A minibinder for a bacterial TPP-binding domain protein

A methionine near the end of a helix marks this site, with small alanines and glycines beside it and a tyrosine and an arginine on nearby loops. The target is a bacterial thiamine pyrophosphate enzyme N-terminal TPP-binding domain-containing protein, and the binder has 77 residues. All structures and binding effects here are computed, not measured.

Target sequence: MRADTTLATSVGLYAELRRQGYDFFIGVPCSGLKPFLRDLEADAPHPFIPAPREDVALALAAGAAMGGRKPVVYLQSSGLGHLVNPITSLLQPYGMNVHLLISLRTEPFEHHQMGKVAVPLLELLRYDDYTLVRDPKCDA

Starting binder: SVDELVDALLENPDSVISREDAEFLVEFFREFLEKRGGDMSEEEIEDMFYKVAEFAGLGMTRDQIRELLRAIREELQ

Predicted starting complex, target first:
């Protein structure tokens, strides 16, 4: 089911994405991506662009893809709901490629179904261009 | 000019996008038009730019998109 990295840590993730050619980064910051965001800020491949919501971030990333960039949108899994409309009405109809970097909270099984909802939602959307990052237990 | 169009759009109180974000979008649109858009018709390009701007919260009308496209093409000549 999960073809991409479901157990990835955020340490070294920015460098790996840059090695793969990703060169435009936008999203909604979250604590689960702190090491990634620290590395992004240190490298600063472009001016930092805060987005007010995940759908705005995705639209700007779609613009970047049009312009020949290879974009990443970073978000916490709870923000996936904001992406349903722009994925189905913008990215997919026009064939735009955007990589989603999604932070999943790791929690006791009884309280958290987020990991179970995020992947089935992406499958329902037929969206497979993403990386799942597990929030480290030490909150680094 | 393109700069004048961006300035006018950012004066629009319905816009939810920052100046920096709007400038990035315009630069991306320019880069796309430099590559000629492949096999897309003019109408398809307008539709795509309009949709990107709509989801980004830029608040542009389709006529404004056409003006922007024309302004960018004049710059590229």
């Amino acid at each position: 089911m999960r073809a991409d990295t479901t157990l990835a840590t955020s340490v070294g993730l920015y460098a790996e994405l840059r090695r793969q050619g990703y060169d435009f980064f936008i999203g909604v910051p979250c604590s689960g991506l702190k090491p990634f965001l620290r590395d992004l800020e240190a490298d600063a491949p472009h001016p930092f662009i805060p987005a007010p919501r995940e759908d705005v971030a995705l639209a700007l990333a779609a613009g970047a893809a049009m312009g020949g960039r290879k974009p990443v949108v970073y978000l916490q899994s709870s923000g996936l709901g904001h992406l349903v409309n722009p994925i189905t009405s913008l990215l997919q109809p026009y064939g735009m490629n955007v990589h989603l970097l999604i932070s999943l909270r790791t929690e006791p099984f009884e309280h958290h179904q987020m990991g179970k909802v995020a992947v089935p939602l992406l499958e329902l959307l037929r969206y497979d261009d993403y990386t799942l990052v597990r929030d480290p237990k030490c909150d680094a | 000019s393109v700069d004048e169009l961006v300035d006018a759009l950012l004066e629009n109180p319905d816009s939810v996008i920052s100046r920096e974000d709007a400038e990035f979008l315009v630069e991306f649109f320019r880069e796309f038009l430099e590559k000629r858009g492949g096999d897309m018709s003019e109408e398809e390009i307008e539709d795509m730019f309009y949709k990107v701007a709509e989801f980004a919260g830029l608040g542009m009308t389709r006529d404004q998109i056409r003006e922007l496209l024309r302004a960018i093409r004049e710059e590229l000549q």

The binder's second and third helices meet over that methionine, Met66, touching it with Phe29, Phe32, Met48 and Phe49. Each variant is built on the working design, the best sequence so far.

The first variant combines M48Q and F55M in the third helix. Binder Met48 touches target Met66, Tyr94 and Met96, while Phe55 covers target Asn85, Pro86, Ser89 and Leu90. What the pair does to predicted binding is weaken it severely. No reliable placement emerges. Added polarity and a lost ring could each spoil this largely nonpolar packing.

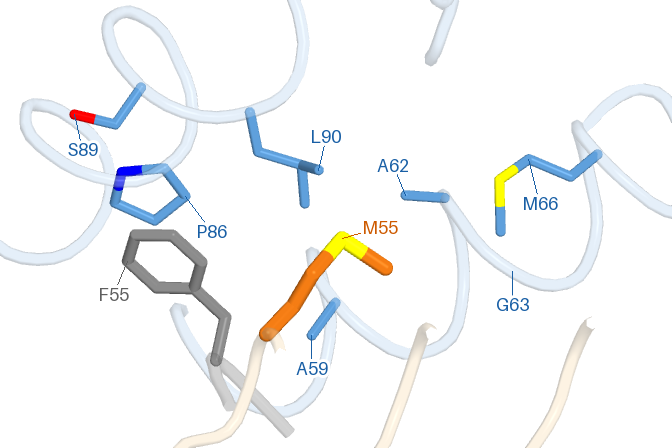
F55M near target Pro86, Ser89 and Leu90, with the old side chain gray, the new one orange and target residues blue. Only one of the repeated predictions is pictured each time, with dashes for its possible hydrogen bonds; the text counts only contacts that most of the models share.

V52T changes a third-helix valine resting against target Leu90. After V52T, the predicted affinity is higher, and the mutation is kept. Thr52 touches target Met66 instead, and binder Met40 replaces Lys51 against target Tyr94. Threonine keeps valine's branched shape, so subtle repacking may be responsible; its hydroxyl shows no hydrogen bond to the target.

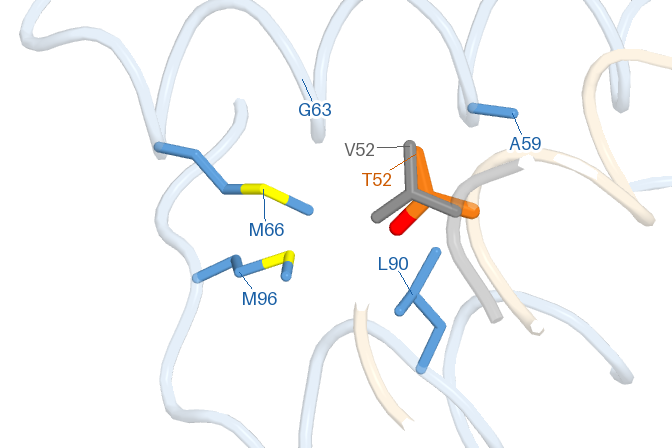
V52T among target Met66, Leu90 and Met96.

E31D and F32I alter neighbors in the second helix. Glu31 touches target Gly67 and forms a salt bridge with Arg69, and Phe32 lies on target Met66. Owing to these mutations, the modelled complex weakens greatly, and its arrangement becomes uncertain. Aspartate may fall short of the arginine, or isoleucine may cover the methionine poorly.

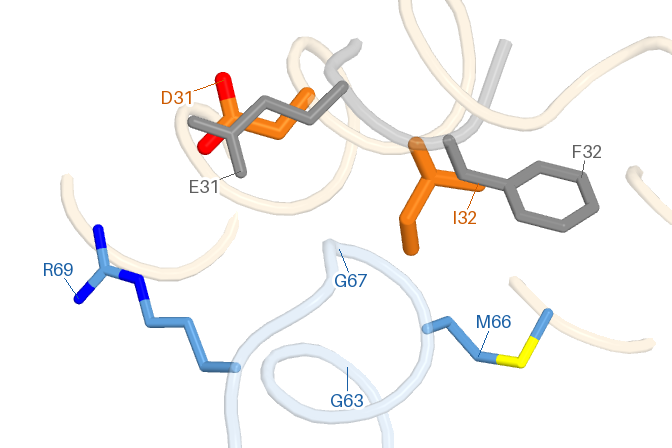
F32I and E31D beside target Met66, Gly67 and Arg69.

D21F and F32S replace second-helix residues that touch target Leu60 and Met66, respectively. For this binder, the combination is predicted to hinder binding badly. No dependable pose is found. Both variants that remove Phe32 fare poorly, suggesting its ring matters, though neither changes it alone.

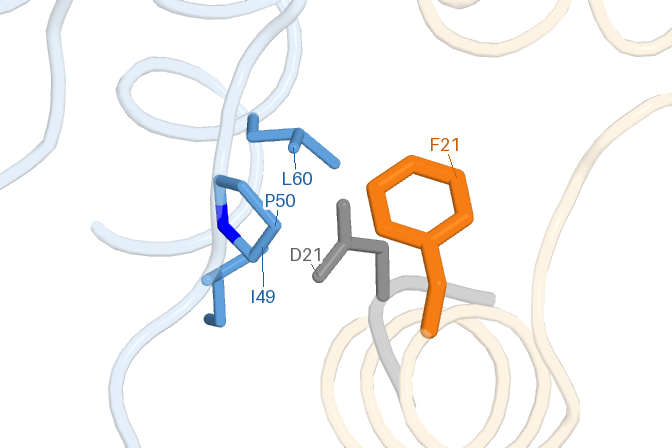
D21F near target Ile49, Pro50 and Leu60.

E20Q changes a second-helix glutamate with no lasting target contact, and M40F a loop methionine touching target Tyr94. Against the target, this form is predicted to perform better than the working design, and both mutations join V52T. Gln20 hydrogen-bonds to the backbone of target Phe48. Phe40 makes no stable contact, binder Glu44 now meets Tyr94, and Thr52 leaves Met66. The new bond is a plausible cause, since an amide can donate hydrogen bonds where a carboxylate cannot, but M40F may also contribute.

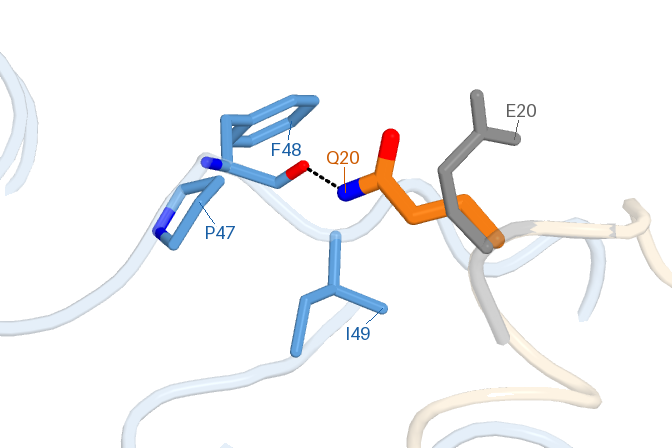
E20Q beside target Pro47, Phe48 and Ile49.

F28L comes with D47M. Phe28, in the second helix, spans target Phe24, Gly63, Ala64, Gly67 and Arg69, and Asp47, in the third, hydrogen-bonds to target Tyr94. With these mutations, the computed affinity falls steeply. Leu28 reaches only Gly63 and Ala64, while Met47 touches Tyr94 without the bond. A broad ring probably suits the shallow glycine-lined surface better than leucine does, although the lost bond may matter too.

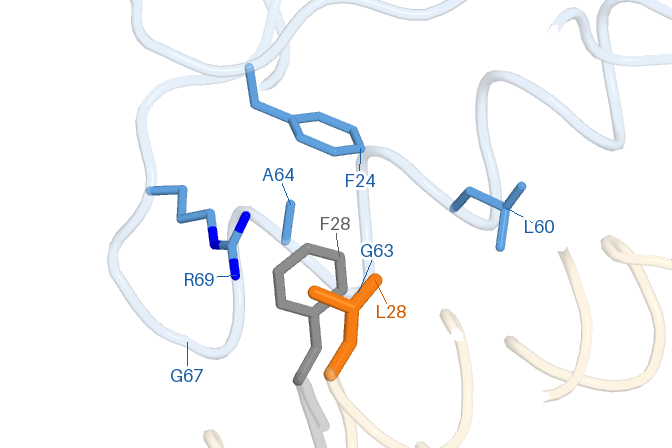
F28L with target Phe24, Gly63, Ala64 and Arg69.

I17L alters a binder loop residue that grazes target Val56, and D21I replaces the aspartate against target Leu60. What they do to predicted binding is leave it about as it is, so neither is kept. Leu17 reaches target Pro50 and Pro52, Ile21 stays on Leu60, and binder Phe24 meets the target's own Phe24. The contacts do not explain why this extra packing brings no gain.

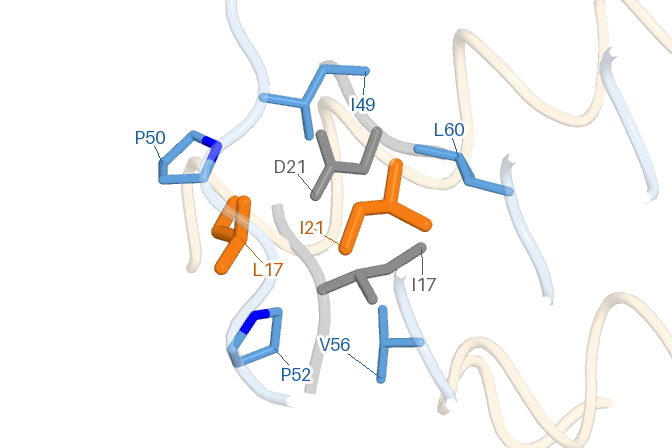
D21I and I17L near target Pro50, Pro52, Val56 and Leu60.

I17L, near target Val56, is next paired with F49V, which removes a third-helix ring from target Met66. After both, the expected affinity is about the same, and the working design stands. Leu17 skims target Val56 and Leu60, and Val49 only brushes Met66. Phe49 seems dispensable, perhaps because other binder side chains still surround the methionine.

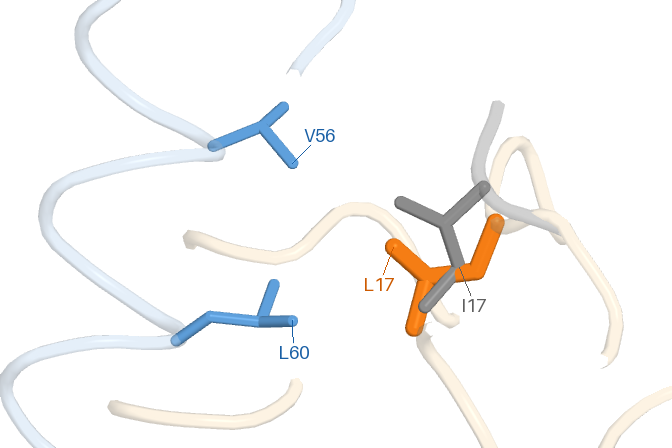
I17L beside target Val56 and Leu60.

D21I, facing target Leu60, now accompanies K35N, at a second-helix lysine with no persistent contact in the working design. With this pair, the modelled complex stays about as stable as before, and neither is adopted. Ile21 keeps Leu60, Asn35 remains unengaged, and binder Gln20, Phe24 and Phe28 gain some packing. Position 21 apparently does not need its charge.

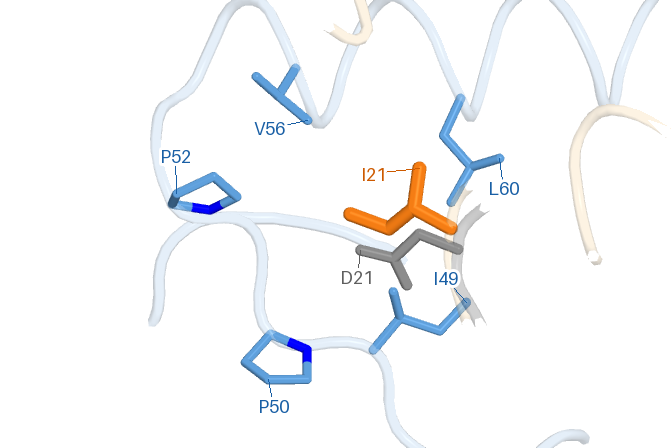
D21I with target Ile49, Val56 and Leu60.

F24N removes a second-helix ring from target Pro47 and Ile49, while A56Q enlarges a third-helix alanine lightly touching target Val56 and Ala59. For this binder, the pair strongly hinders predicted binding. The binder sits differently: Asn24 holds no regular contact, and Gln56 lies against Val56 and hydrogen-bonds to target Arg53 and Asp55. Those bonds seem not to offset the lost ring or the altered pose.

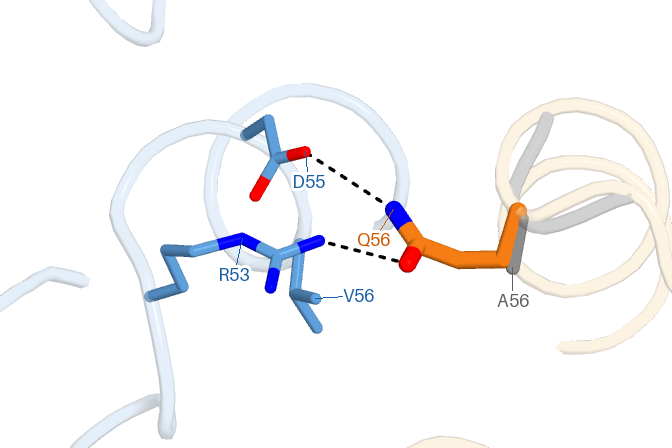
A56Q near target Arg53, Asp55 and Val56, with the old binder laid onto the new pose.

Q20F replaces the glutamine bonded to the backbone of target Phe48, and F55Q the ring on target Asn85, Pro86 and Leu90. Against the target, this form is predicted to perform far worse than the working design. Phe20 trades the bond for packing against target Pro47 and Ile49, and Gln55 retains only Pro86. Either the missing bond or the reduced cover at position 55 could be responsible.

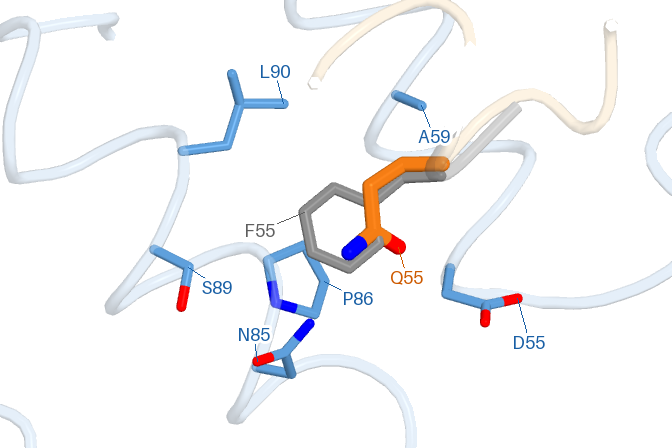
F55Q beside target Asn85, Pro86 and Leu90.

F28D and F55R put charges in place of the rings lying over target Gly63 and Pro86 and their neighbors. With them, the binder's predicted affinity falls. Asp28 hydrogen-bonds to the backbone of target Ala64 and pairs with Arg69, but binder Glu31 loses its own salt bridge. Arg55 bonds to target Asn85 and gives up Pro86 and Leu90. The polar contacts probably repay only part of the lost packing.

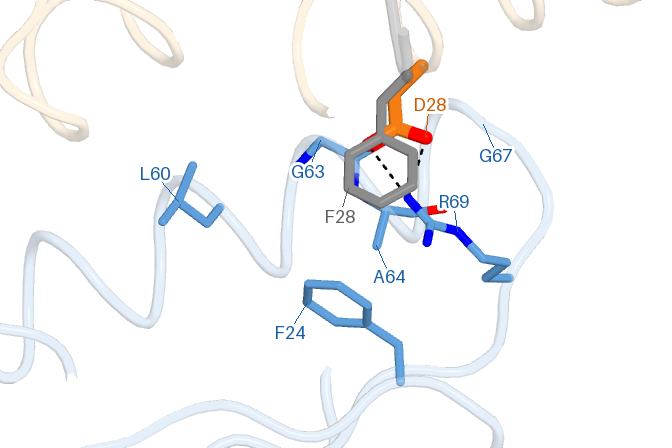
F28D with target Gly63, Ala64, Gly67 and Arg69.

F24Y adds a hydroxyl to the ring on target Pro47 and Ile49, and E31I removes the partner of target Arg69. Their predicted effect is to leave binding roughly unchanged, and the working design stays. Tyr24 touches target Phe24 and Ile49, and Ile31 keeps only target Gly67. The salt bridge looks dispensable, unless the tyrosine compensates for it.

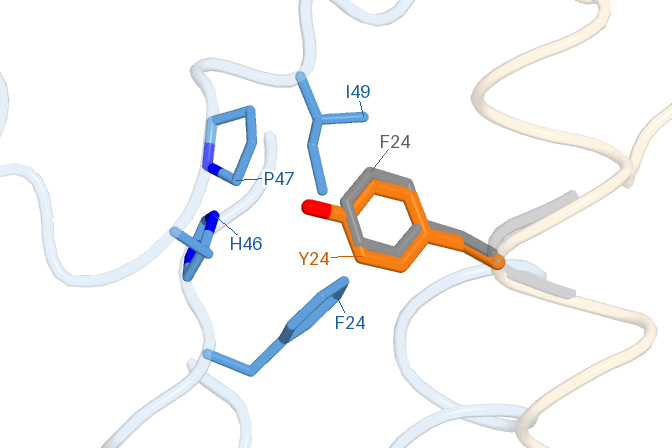
Binder F24Y near target Phe24, Pro47 and Ile49.

M48Y alone changes the methionine lodged among target Met66, Tyr94 and Met96. After M48Y, the computed affinity is much lower. The binder can no longer be placed with confidence. A rigid ring with a polar tip probably cannot fit where the flexible, nonpolar methionine does.

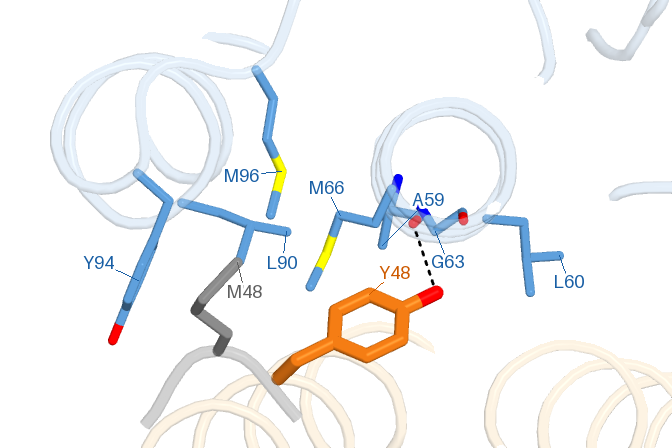
M48Y among target Met66, Leu90, Tyr94 and Met96.

L25S replaces a second-helix leucine against target Leu60, and M48G deletes the side chain facing target Met66, Tyr94 and Met96. Owing to the two, the predicted complex weakens sharply. It has no trustworthy pose, plausibly because both helices lose hydrophobic surface at once.

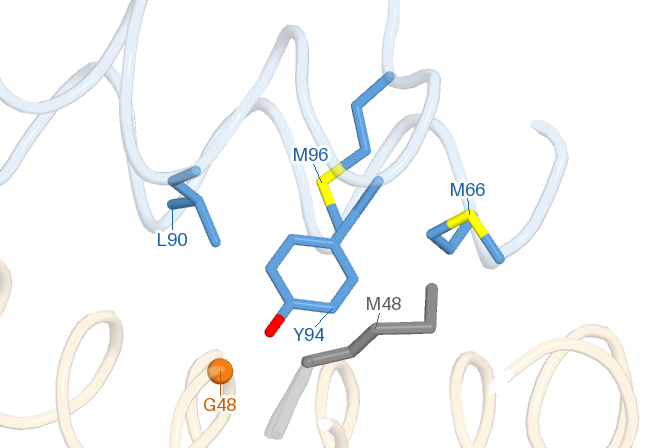
M48G beside target Met66, Tyr94 and Met96.

E31K reverses the charge of the glutamate paired with target Arg69. For this binder, E31K is predicted to hinder binding. Lys31 still touches target Gly67 but brings a positive charge close to the arginine. Since neutral isoleucine is tolerated here alongside F24Y, repulsion is a likelier cause than the lost salt bridge alone.

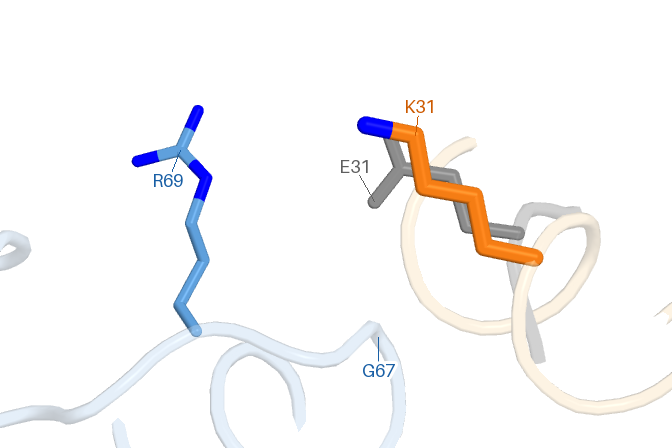
E31K next to target Gly67 and Arg69.

E44M and M48K lie in the third helix, where both old residues touch target Tyr94 and Met48 also meets Met66 and Met96. Against the target, this form is expected to perform worse than the working design. Met44 stays on Tyr94. Lys48 keeps Met66 and Tyr94 and bonds to the tyrosine's backbone, but loses Met96. Lysine may partly mimic methionine's flexible chain while paying to bury its charge, though E44M could share the blame.

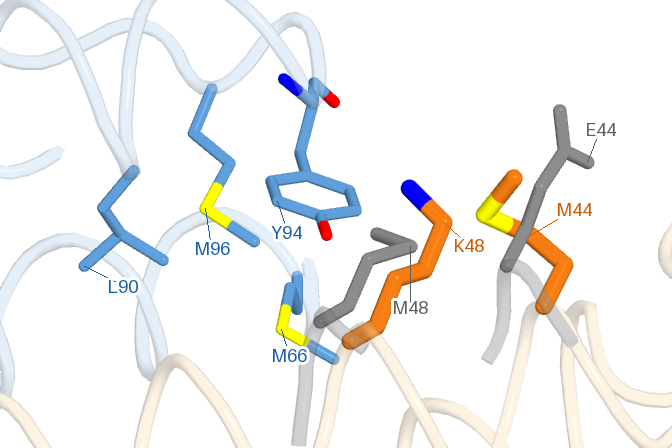
M48K and E44M near target Met66, Tyr94 and Met96.

The best design overall carries E20Q, M40F and V52T. It is predicted to bind far better than the starting binder, with a confidently modelled interface.

Final binder: SVDELVDALLENPDSVISRQDAEFLVEFFREFLEKRGGDFSEEEIEDMFYKTAEFAGLGMTRDQIRELLRAIREELQ

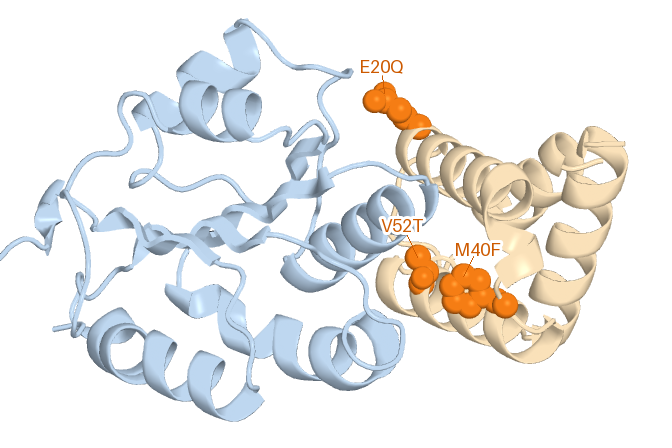
The whole final complex, with the target pale blue, the binder pale orange and the side chains changed by E20Q, M40F and V52T as orange spheres.

The predictions favor a nonpolar binder face around target Met66. The clearest preference is for a flexible, uncharged methionine at binder position 48. Paired mutations also point to aromatic rings at 24, 28, 32 and 55, facing target Ile49, Gly63, Met66 and Pro86 respectively, and more tentatively to leucine at 25. Threonine is favored over valine at 52. Polar groups appear to suit the margins, where Gln20, favored together with Phe40, bonds to the target backbone and Asp47 to target Tyr94. Binder positions 17, 21, 35 and 49 accept some change without predicted gain. The computations argue against a positive charge beside target Arg69, tyrosine at binder position 48, and trading the main rings for smaller or charged side chains, even when new hydrogen bonds result.